Reshaping an antibody against a Flavobacterium inclusion body protein

The surface this antibody Fv covers on the Flavobacterium inclusion body protein is mostly beta strand, rich in histidine and threonine, and bordered by polar loops and a short acidic helical stretch. All structures and binding effects here are computed from modelled interfaces, and none is measured.

Target: MADVIVTLHVDTSKISEKNVDSCSNFGQEPGISNEDFSTLAKVGDTIIWKGVSSSTPETDIVNITKVHHHSGNNVFKEDNMKGHGHPEKVSAAVKKDTNGNHETYTLFFTVYNGEKKRGGQYHIDPKLAINP

Starting antibody: VH: DVQLQESGPSLVKPSQTLSLTCSVTGDSIRRFELSWIRKFPGNRLEYMGYVNYGGNAKYNPSLKSRISITRDTSKNQYYLDLNSVTTEDTATYYCANKKGEYWGQGTLVTVSA VL: DIVLTQSPATLSVTPGNSVSLSCRASQSDSDIAHWYQQKSHESPRLLIKYNTFRESGIPSRFSGSGSGTDFTLSINSVETEDFGMYFCQQEKNGLATFGGGTKLEIK

In silico complex, binder last:
């Protein structure tokens, strides 16, 4: 059983509600959108979502505030997994496989430039696939 | 320009199967999860179920084993089958992507002897 | 089983006035609601997703708020084109549930 780390990289100097997808990534290969990014894991793994600033890592904070089940069979214990810590990150144990399919979820995050909150809450809708 | 359009019979007899098609233009259905929703007389909406990116469906428990939602990626179409209909299945039927961003115009299906 | 209770069932308003529509969930574990508008002879239209996010193309006079079991759709300075039905929606295990709706009508 392993920890599967999902790191959201955010250009915290430019992000706004209109440009989330162009100002963020999960480190995926060029040509794969955030919506098409799929995290691979196995039943019994723990997925950990965390955020970092790609533009201003020394001062800016990306909080992962919630992961919300969106489609398919819920592979976690509950529909909403809330963030904890500082910076906030989400940790969720995987309970079920996705039966050979990808499922969508919604990742919510907030951004701070230093101590000042930038904008409101942001979201991205990536995927996951869970093997037995 | 994504567009969804329902098609199928407007009249179905009790005990028969209601079969509808949702045709998608403007994008590949590989990029969608698709829901079927119906509106009863009296403006009540009921979510019937959806089919995910991989073609697997999940259904409202109230419809039990009467419902089947499928797709054909080569035709860019989704299908709804509802078995053993009664007059209580009279409704306007909609297809919509699961996020609710795109809706068909709806098709009224009347179940009557 | 989620039950979404919308209130009031009918809301009469003079254009130019502001209104708030209530949606209450029977369970708190979803914590997220979406809002749809449906005008006469039209399909539903997504207005607000994830409690507060306005869908692209939706006028800024529409806003959403709430969390837990209590959700609100606000319309500032109602326009004549806004009259119709408003539905809240939640999801659990991938399946949606709609509220009974609020009819917004001219006073």
């Amino acid at each position: 059983m392993a920890d599967v780390i999902v790191t959201l990289h955010v250009d915290t100097s430019k992000i706004s509600e209109k440009n989330v997808d162009s100002c963020s990534n999960f480190g995926q290969e060029p040509g794969i959108s955030n919506e098409d990014f799929s995290t691979l894991a196995k039943v019994g793994d723990t997925i950990i979502w965390k955020g970092v600033s790609s533009s201003t890592p020394e001062t800016d904070i990306v909080n992962i505030t919630k992961v919300h089940h969106h489609s398919g069979n819920n592979v976690f214990k509950e529909d909403n997994m809330k963030g904890h810590g500082h910076p906030e990150k989400v940790s969720a144990a995987v309970k079920k496989d996705t039966n050979g399919n990808h499922e969508t979820y919604t990742l919510f995050f907030t951004v701070y430039n230093g101590e000042k909150k930038r904008g409101g809450q942001y979201h991205i809708d990536p995927k996951l696939a869970i093997n037995p | 320009d994504v567009q969804l359009q329902e098609s199928g019979p407007s009249l179905v007899k009790p005990s028969q199967t209601l079969s509808l098609t949702c045709s998608v233009t403007g994008d590949s259905i590989r990029r969608f999860e698709l829901s079927w929703i119906r509106k009863f007389p009296g403006n009540r909406l009921e979510y019937m179920g959806y089919v995910n990116y991989g073609g697997n469906a999940k259904y409202n428990p109230s419809l039990k084993s009467r419902i089947s939602i499928t797709r054909d990626t080569s035709k860019n179409q989704y299908y709804l089958d509802l078995n053993s209909v009664t007059t209580e299945d009279t409704a306007t039927y909609y297809c919509a992507n699961k996020k609710g961003e795109y809706w068909g115009q709806g098709t009224l299906v009347t179940v009557s002897a | 089983d989620i039950v979404l209770t919308q209130s009031p069932a009918t809301l009469s308003v003079t254009p130019g006035n502001s209104v708030s529509l209530s949606c209450r969930a029977s369970q708190s574990d979803s914590d997220i609601a979406h809002w749809y508008q449906q005008k006469s002879h039209e399909s539903p239209r997504l207005l607000i997703k994830y409690n507060t996010f306005r869908e692209s193309g939706i006028p800024s006079r529409f806003s959403g708020s709430g969390s837990g079991t209590d959700f609100t759709l606000s319309i500032n300075s109602v326009e004549t084109e806004d009259f119709g039905m408003y539905f809240c929606q939640q999801e659990k295990n991938g399946l949606a549930t709609f509220g009974g709706g609020t009819k917004l009508e001219i006073k």

Antibody residues carry H: for the heavy chain or L: for the light chain and are numbered sequentially along each chain. Target residues have no prefix, so H70 is a target histidine. Each trial mutates the baseline, the best design so far, and is compared with it.

Trial 1. Taken together, L:D29->E and L:D31->E in CDR-L1 appear to disfavor binding strongly in the prediction. In the baseline, the backbone of L:D29 hydrogen-bonds to N80, and L:D31 forms a salt bridge with K66. The variant has no reliable pose. Glutamate keeps the charge but adds a carbon, so length may matter, though neither mutation can be blamed individually.

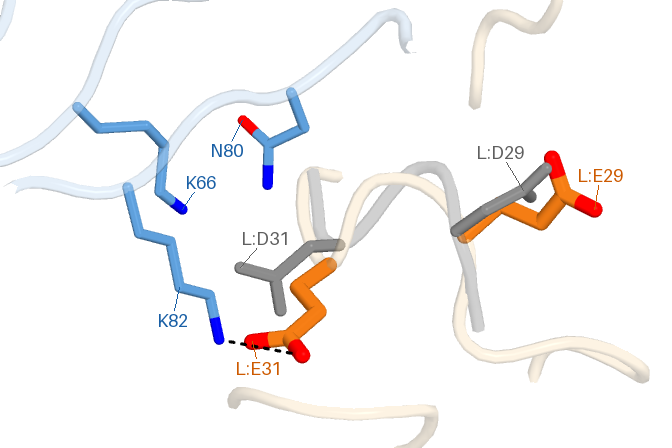
L:D29->E and L:D31->E near K66, N80 and K82, with old side chains gray, new ones orange and target residues blue. Here and below, any dashes link polar atoms that lie close in one sampled model; the text counts only contacts that most of the models share.

Trial 2. With H:E33->Y in CDR-H1 and H:Y53->D in CDR-H2, predicted binding goes down. Position 33 trades its hydrogen bond to S71 for packing there and a bond to the H102 backbone. At 53, a ring lying against T104 and K127 becomes a short acid that only grazes H102 and K127. A new salt bridge between H:R31 and D36 apparently does not compensate.

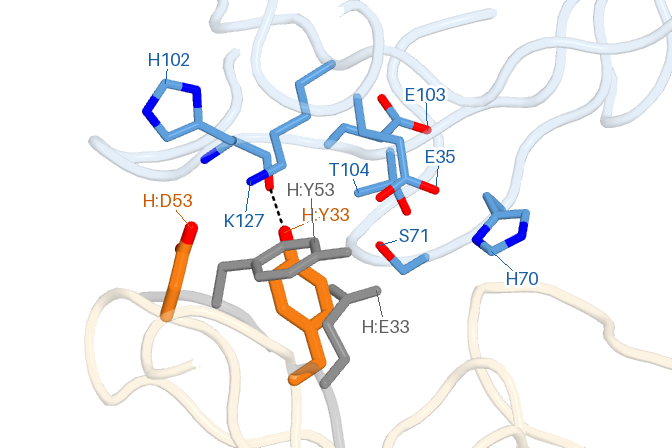
H:E33->Y and H:Y53->D with S71, H102, T104 and K127.

Trial 3. The H:G54->N variant is predicted to bind about as strongly as the baseline. This CDR-H2 glycine skims N101, whereas asparagine rests against it and hydrogen-bonds to the H102 backbone. H:Y53 also bonds to that backbone, and salt bridges join H:R31 to D36 and L:D31 to K82, while L:Y50 stops packing against T106. Added contacts need not improve a design, and the glycine stays.

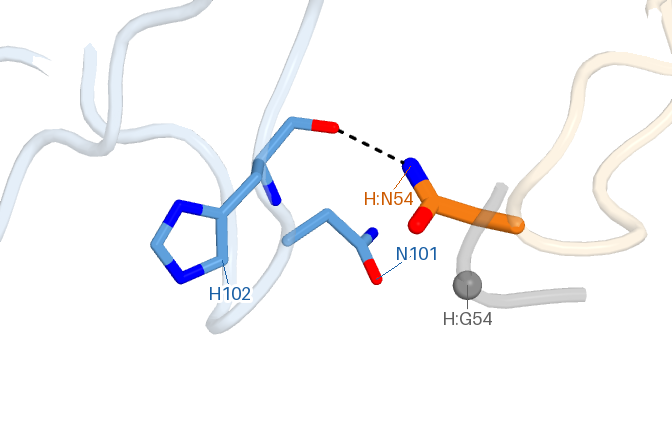
H:G54->N beside N101 and H102.

Trial 4. The binder is modified through H:K58->I in CDR-H2 and H:K98->I in CDR-H3, and its predicted affinity falls. H:K58 hydrogen-bonds to the G72 backbone, while H:K98 bonds to the H70 backbone and lies against S71. Neither isoleucine keeps a stable contact. H:Y50 gains packing with G72, but H:Y53 loses T104. Isoleucine lacks lysine's reach and its donor group, which may matter at either site.

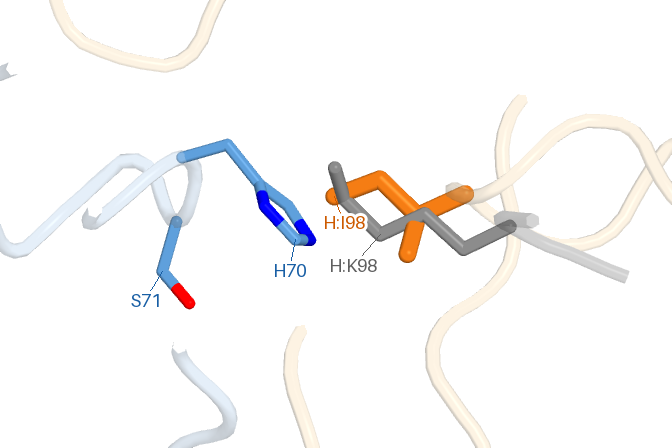
H:K98->I beside H70 and S71.

Trial 5. Next comes L:Y50->T in CDR-L2, whose predicted binding is much weaker than the baseline's. The tyrosine hydrogen-bonds to T106 and nestles against T106, F108 and H123. With threonine, the model finds no convincing placement for the antibody. A hydroxyl alone seems insufficient, probably because the ring both covers this patch of strand and carries the hydroxyl to its partner.

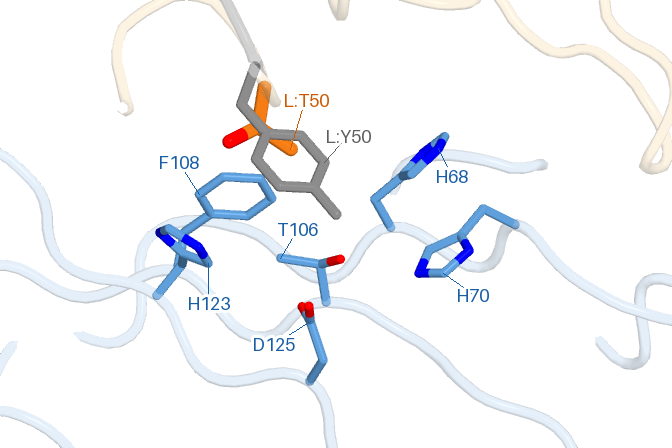
L:Y50->T with T106, F108, H123 and neighboring residues.

Trial 6. On its own, L:N93->L in CDR-L3 is predicted to disfavor binding sharply. The asparagine hydrogen-bonds to D79 through its backbone, and the variant has no dependable pose. Leucine has the same backbone groups, so that contact does not explain the loss. Perhaps the amide supports the loop's shape, or a hydrocarbon suits these polar surroundings poorly.

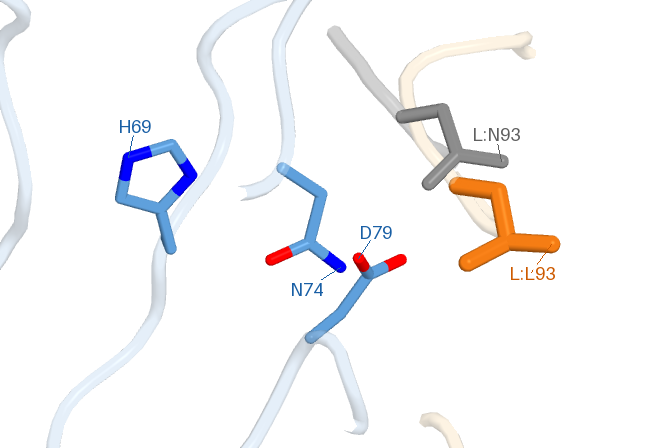
L:N93->L near H69, N74 and D79.

Trial 7. When H:N52->R in CDR-H2 is paired with H:K98->I, computed binding drops steeply. H:N52 only brushes N101 and H102, while H:K98 bonds to the H70 backbone. No trustworthy pose remains. Arginine may be too bulky here, but the effects cannot be separated. Both variants containing H:I98 fare worse, which suggests keeping the lysine without isolating its role.

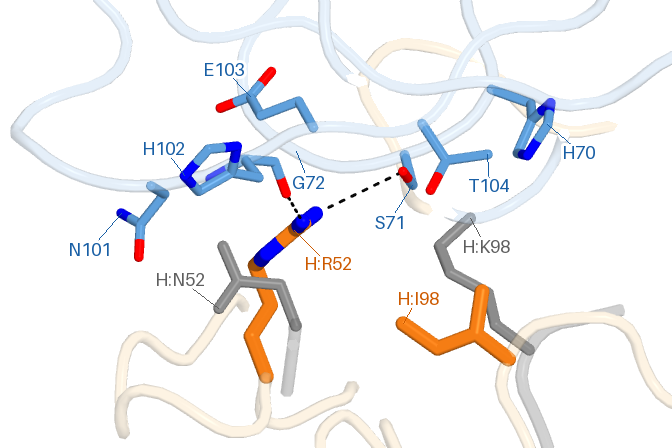
H:N52->R and H:K98->I near H70, S71, G72, N101 and H102.

Trial 8. Assessed alone, the H:E33->Y variant is expected to bind far less strongly than the baseline. It removes the carboxylate that hydrogen-bonds to S71, and its position on the target becomes uncertain. The same tyrosine has a pose and a milder penalty alongside H:Y53->D in trial 2. The contacts do not explain that difference, but both results favor glutamate.

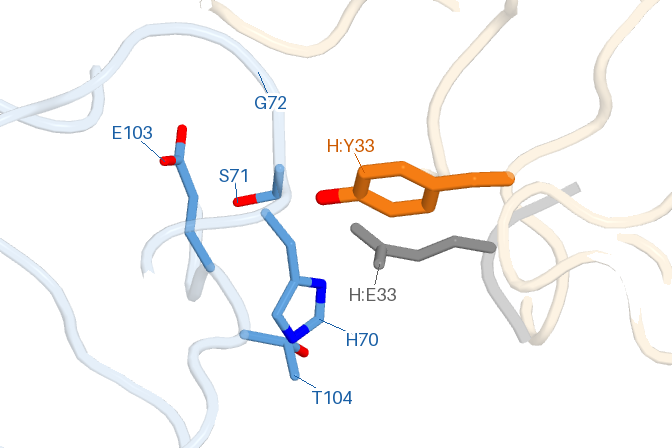
H:E33->Y with H70, S71, G72, E103 and T104.

Trial 9. H:E33->T alters the same site, and predicted affinity falls a long way. Again there is no credible pose. Threonine can hydrogen-bond but is short and uncharged. Since both a larger and a smaller residue fare badly, the likely need is glutamate's particular reach and charge opposite the S71 hydroxyl.

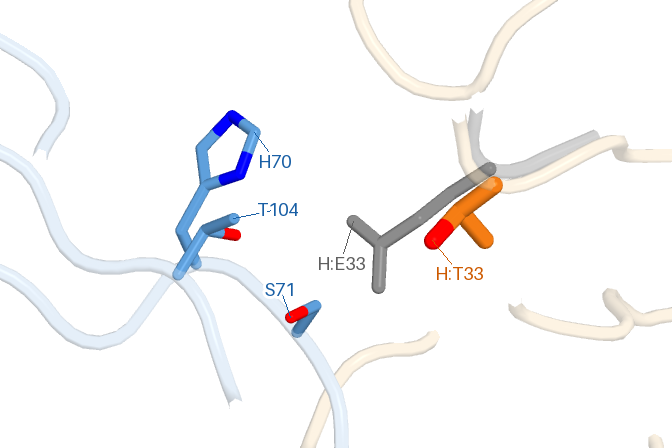
H:E33->T, laid onto the earlier design's pose, near H70, S71 and T104.

Trial 10. For the H:G54->L variant, modelled binding is on par with the baseline. Leucine leans on N101 and H102, where glycine makes only slight contact with N101. H:Y53 gains a hydrogen bond to H102, and H:R31 pairs with D36. In this background, neither a polar nor a nonpolar side chain at 54 offers a clear gain.

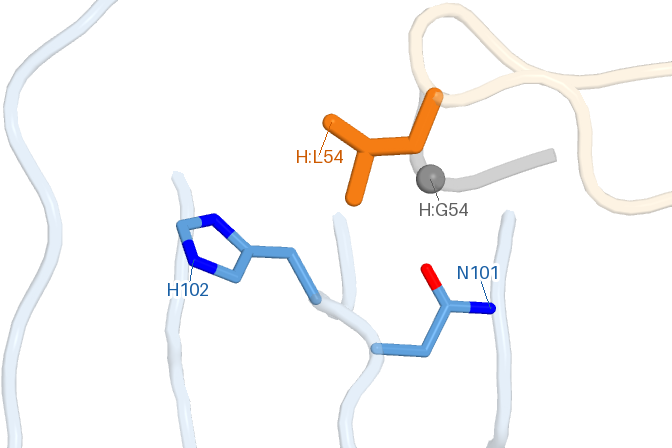
H:G54->L beside N101 and H102.

Trial 11. By itself, H:Y53->L appears to be neutral for predicted binding. Leucine keeps the tyrosine's packing against K127 but gives up T104. Much of a lysine side chain is hydrocarbon, so a nonpolar partner can suit it, and neither ring nor hydroxyl seems essential here. The starting design remains the baseline.

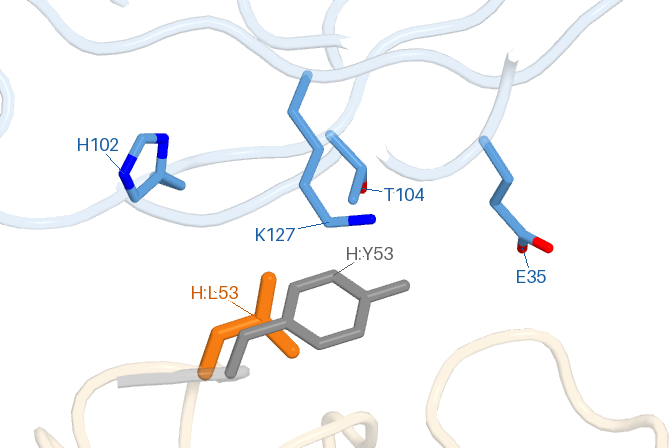
H:Y53->L with E35, H102, T104 and K127.

Trial 12. With L:S30->R in CDR-L1 and L:Y50->T together, expected binding goes far down. The baseline has a backbone hydrogen bond from L:S30 to N80, plus the tyrosine's contacts with T106, F108 and H123. The variant cannot be placed reliably. Because L:Y50->T alone is already severe, we learn only that arginine does not rescue it.

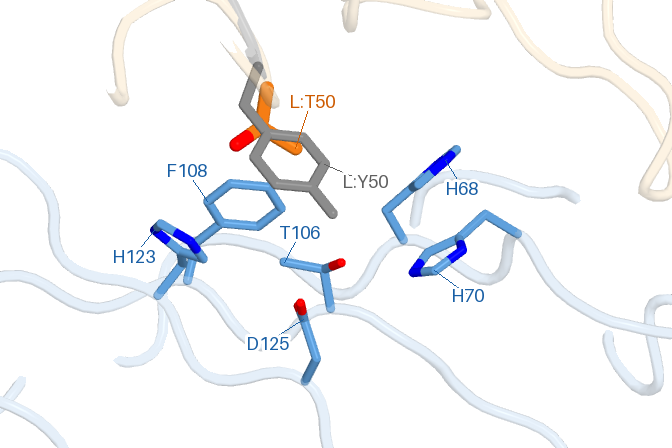
L:Y50->T with T106, F108, H123 and nearby target residues.

Trial 13. The variant carrying H:Y53->F and H:K58->L is predicted to bind more strongly than the baseline. Phenylalanine keeps the packing against K127, though not T104, and leucine exchanges lysine's hydrogen bond to the G72 backbone for a faint touch. L:Y50 gains a hydrogen bond to D125. These contacts do not readily explain the gain, although shedding polar groups may lower the cost of displacing water. Both mutations enter the baseline.

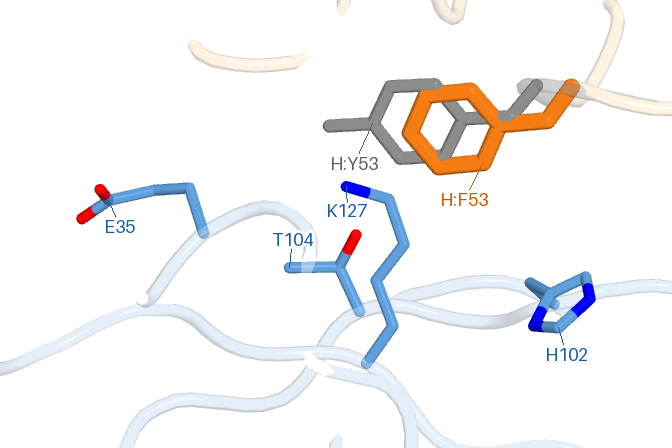
H:Y53->F with E35, H102, T104 and K127.

Trial 14. H:G54->N is now applied to this baseline, and predicted affinity falls sharply. Asparagine only grazes N101 and H102, without the packing and hydrogen bond it makes in trial 3. The same mutation is neutral there, so its effect seems to depend on the residues at 53 and 58. Such light contacts leave the size of the drop unexplained.

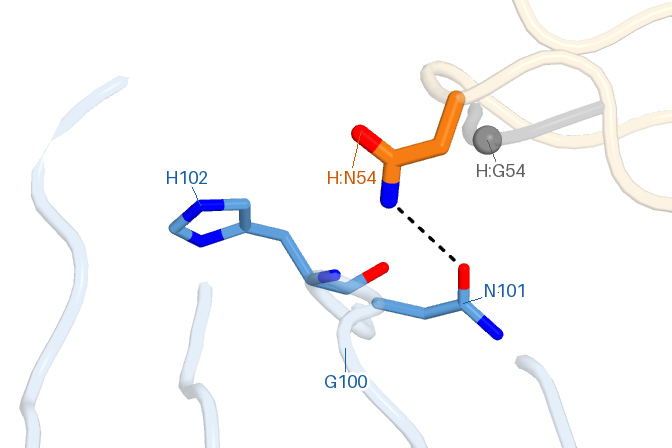
H:G54->N near G100, N101 and H102.

Trial 15. The reversion H:F53->Y gives computed binding weaker than that of the baseline. Tyrosine still lies against K127 and even adds a hydrogen bond to T104. That bond may not repay the cost of taking the hydroxyl out of water. This comparison isolates position 53: with H:L58 present, phenylalanine is preferred, and it stays.

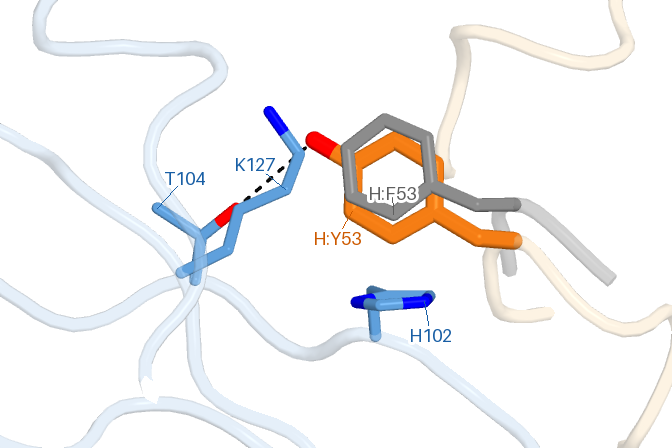
H:F53->Y with H102, T104 and K127.

Trial 16. As a single mutation, H:N52->Q appears in the model to favor binding. Asparagine hardly reaches N101, but glutamine, one carbon longer, hydrogen-bonds to S71 and the H102 backbone and packs against G72. H:Y50 gains packing with S71, and H:K98 with H70 and S71, while L:Y50 loses its bond to D125. The longer amide plausibly bridges two target segments. It joins the baseline.

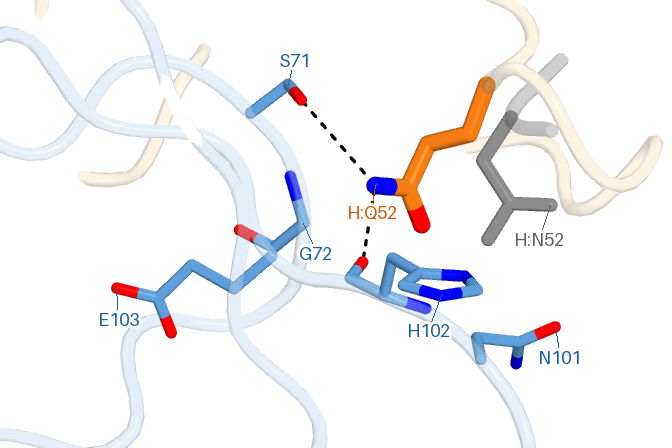
H:N52->Q with S71, G72, N101, H102 and E103.

Trial 17. With L:F53->V in CDR-L2, predicted binding stays about level. The light-chain phenylalanine packs against F108, Q121 and H123, whereas valine just reaches H123. Losing so much contact at no evident cost suggests that this ring contributes less than nearby L:Y50. The mutation is not carried forward.

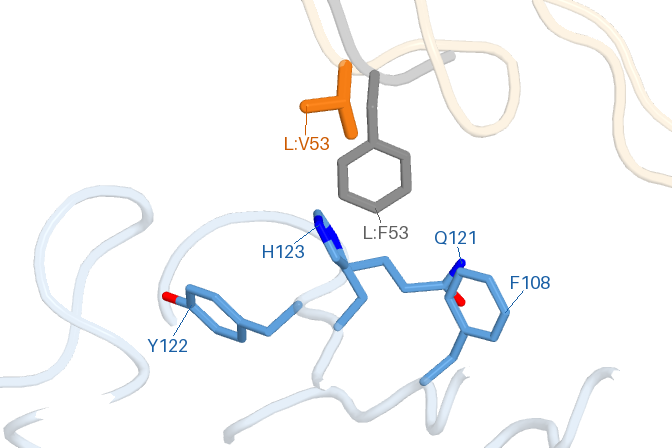
L:F53->V with F108, Q121, Y122 and H123.

The best design overall is that of trial 16, carrying H:N52->Q, H:Y53->F and H:K58->L. Its modelled interface is confident, and it is predicted to bind much more strongly than the start.

Final antibody: VH: DVQLQESGPSLVKPSQTLSLTCSVTGDSIRRFELSWIRKFPGNRLEYMGYVQFGGNALYNPSLKSRISITRDTSKNQYYLDLNSVTTEDTATYYCANKKGEYWGQGTLVTVSA VL: DIVLTQSPATLSVTPGNSVSLSCRASQSDSDIAHWYQQKSHESPRLLIKYNTFRESGIPSRFSGSGSGTDFTLSINSVETEDFGMYFCQQEKNGLATFGGGTKLEIK

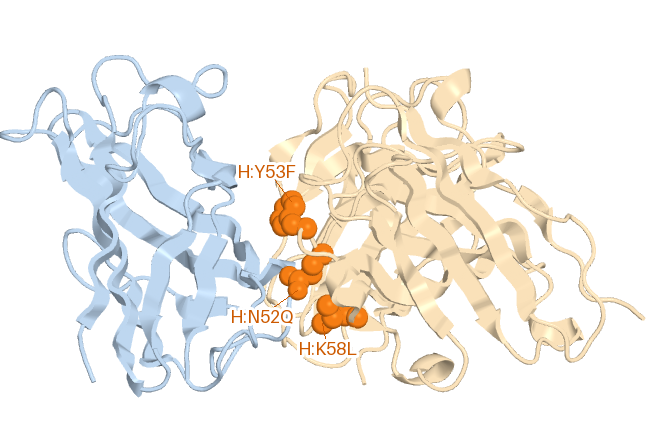
The whole final complex, with the target pale blue, the binder pale orange and side chains that differ from the start as orange spheres.

Around target H70, S71 and G72, the predictions favor polar side chains with sufficient reach: glutamate at H:33, glutamine at H:52 and probably lysine at H:98. They favor nonpolar phenylalanine at H:53, which in the final model covers T104 and K127. Leucine at H:58 rests against G72, though its own benefit is not isolated. On the light chain, they favor tyrosine at L:50 over T106, F108 and H123, and asparagine at L:93 beside N74 and D79.

Salt bridges complete the modelled interface: L:D31 with K66 and K82, H:K99 with E35 and D125, and H:R31 with D36. Their individual worth is untested. L:53 tolerates valine, while glycine is the safest choice at H:54. The predictions argue against replacing H:E33, shrinking L:Y50, putting leucine at L:93 or lengthening both CDR-L1 aspartates together, and against counting an added hydrogen bond as a gain in itself.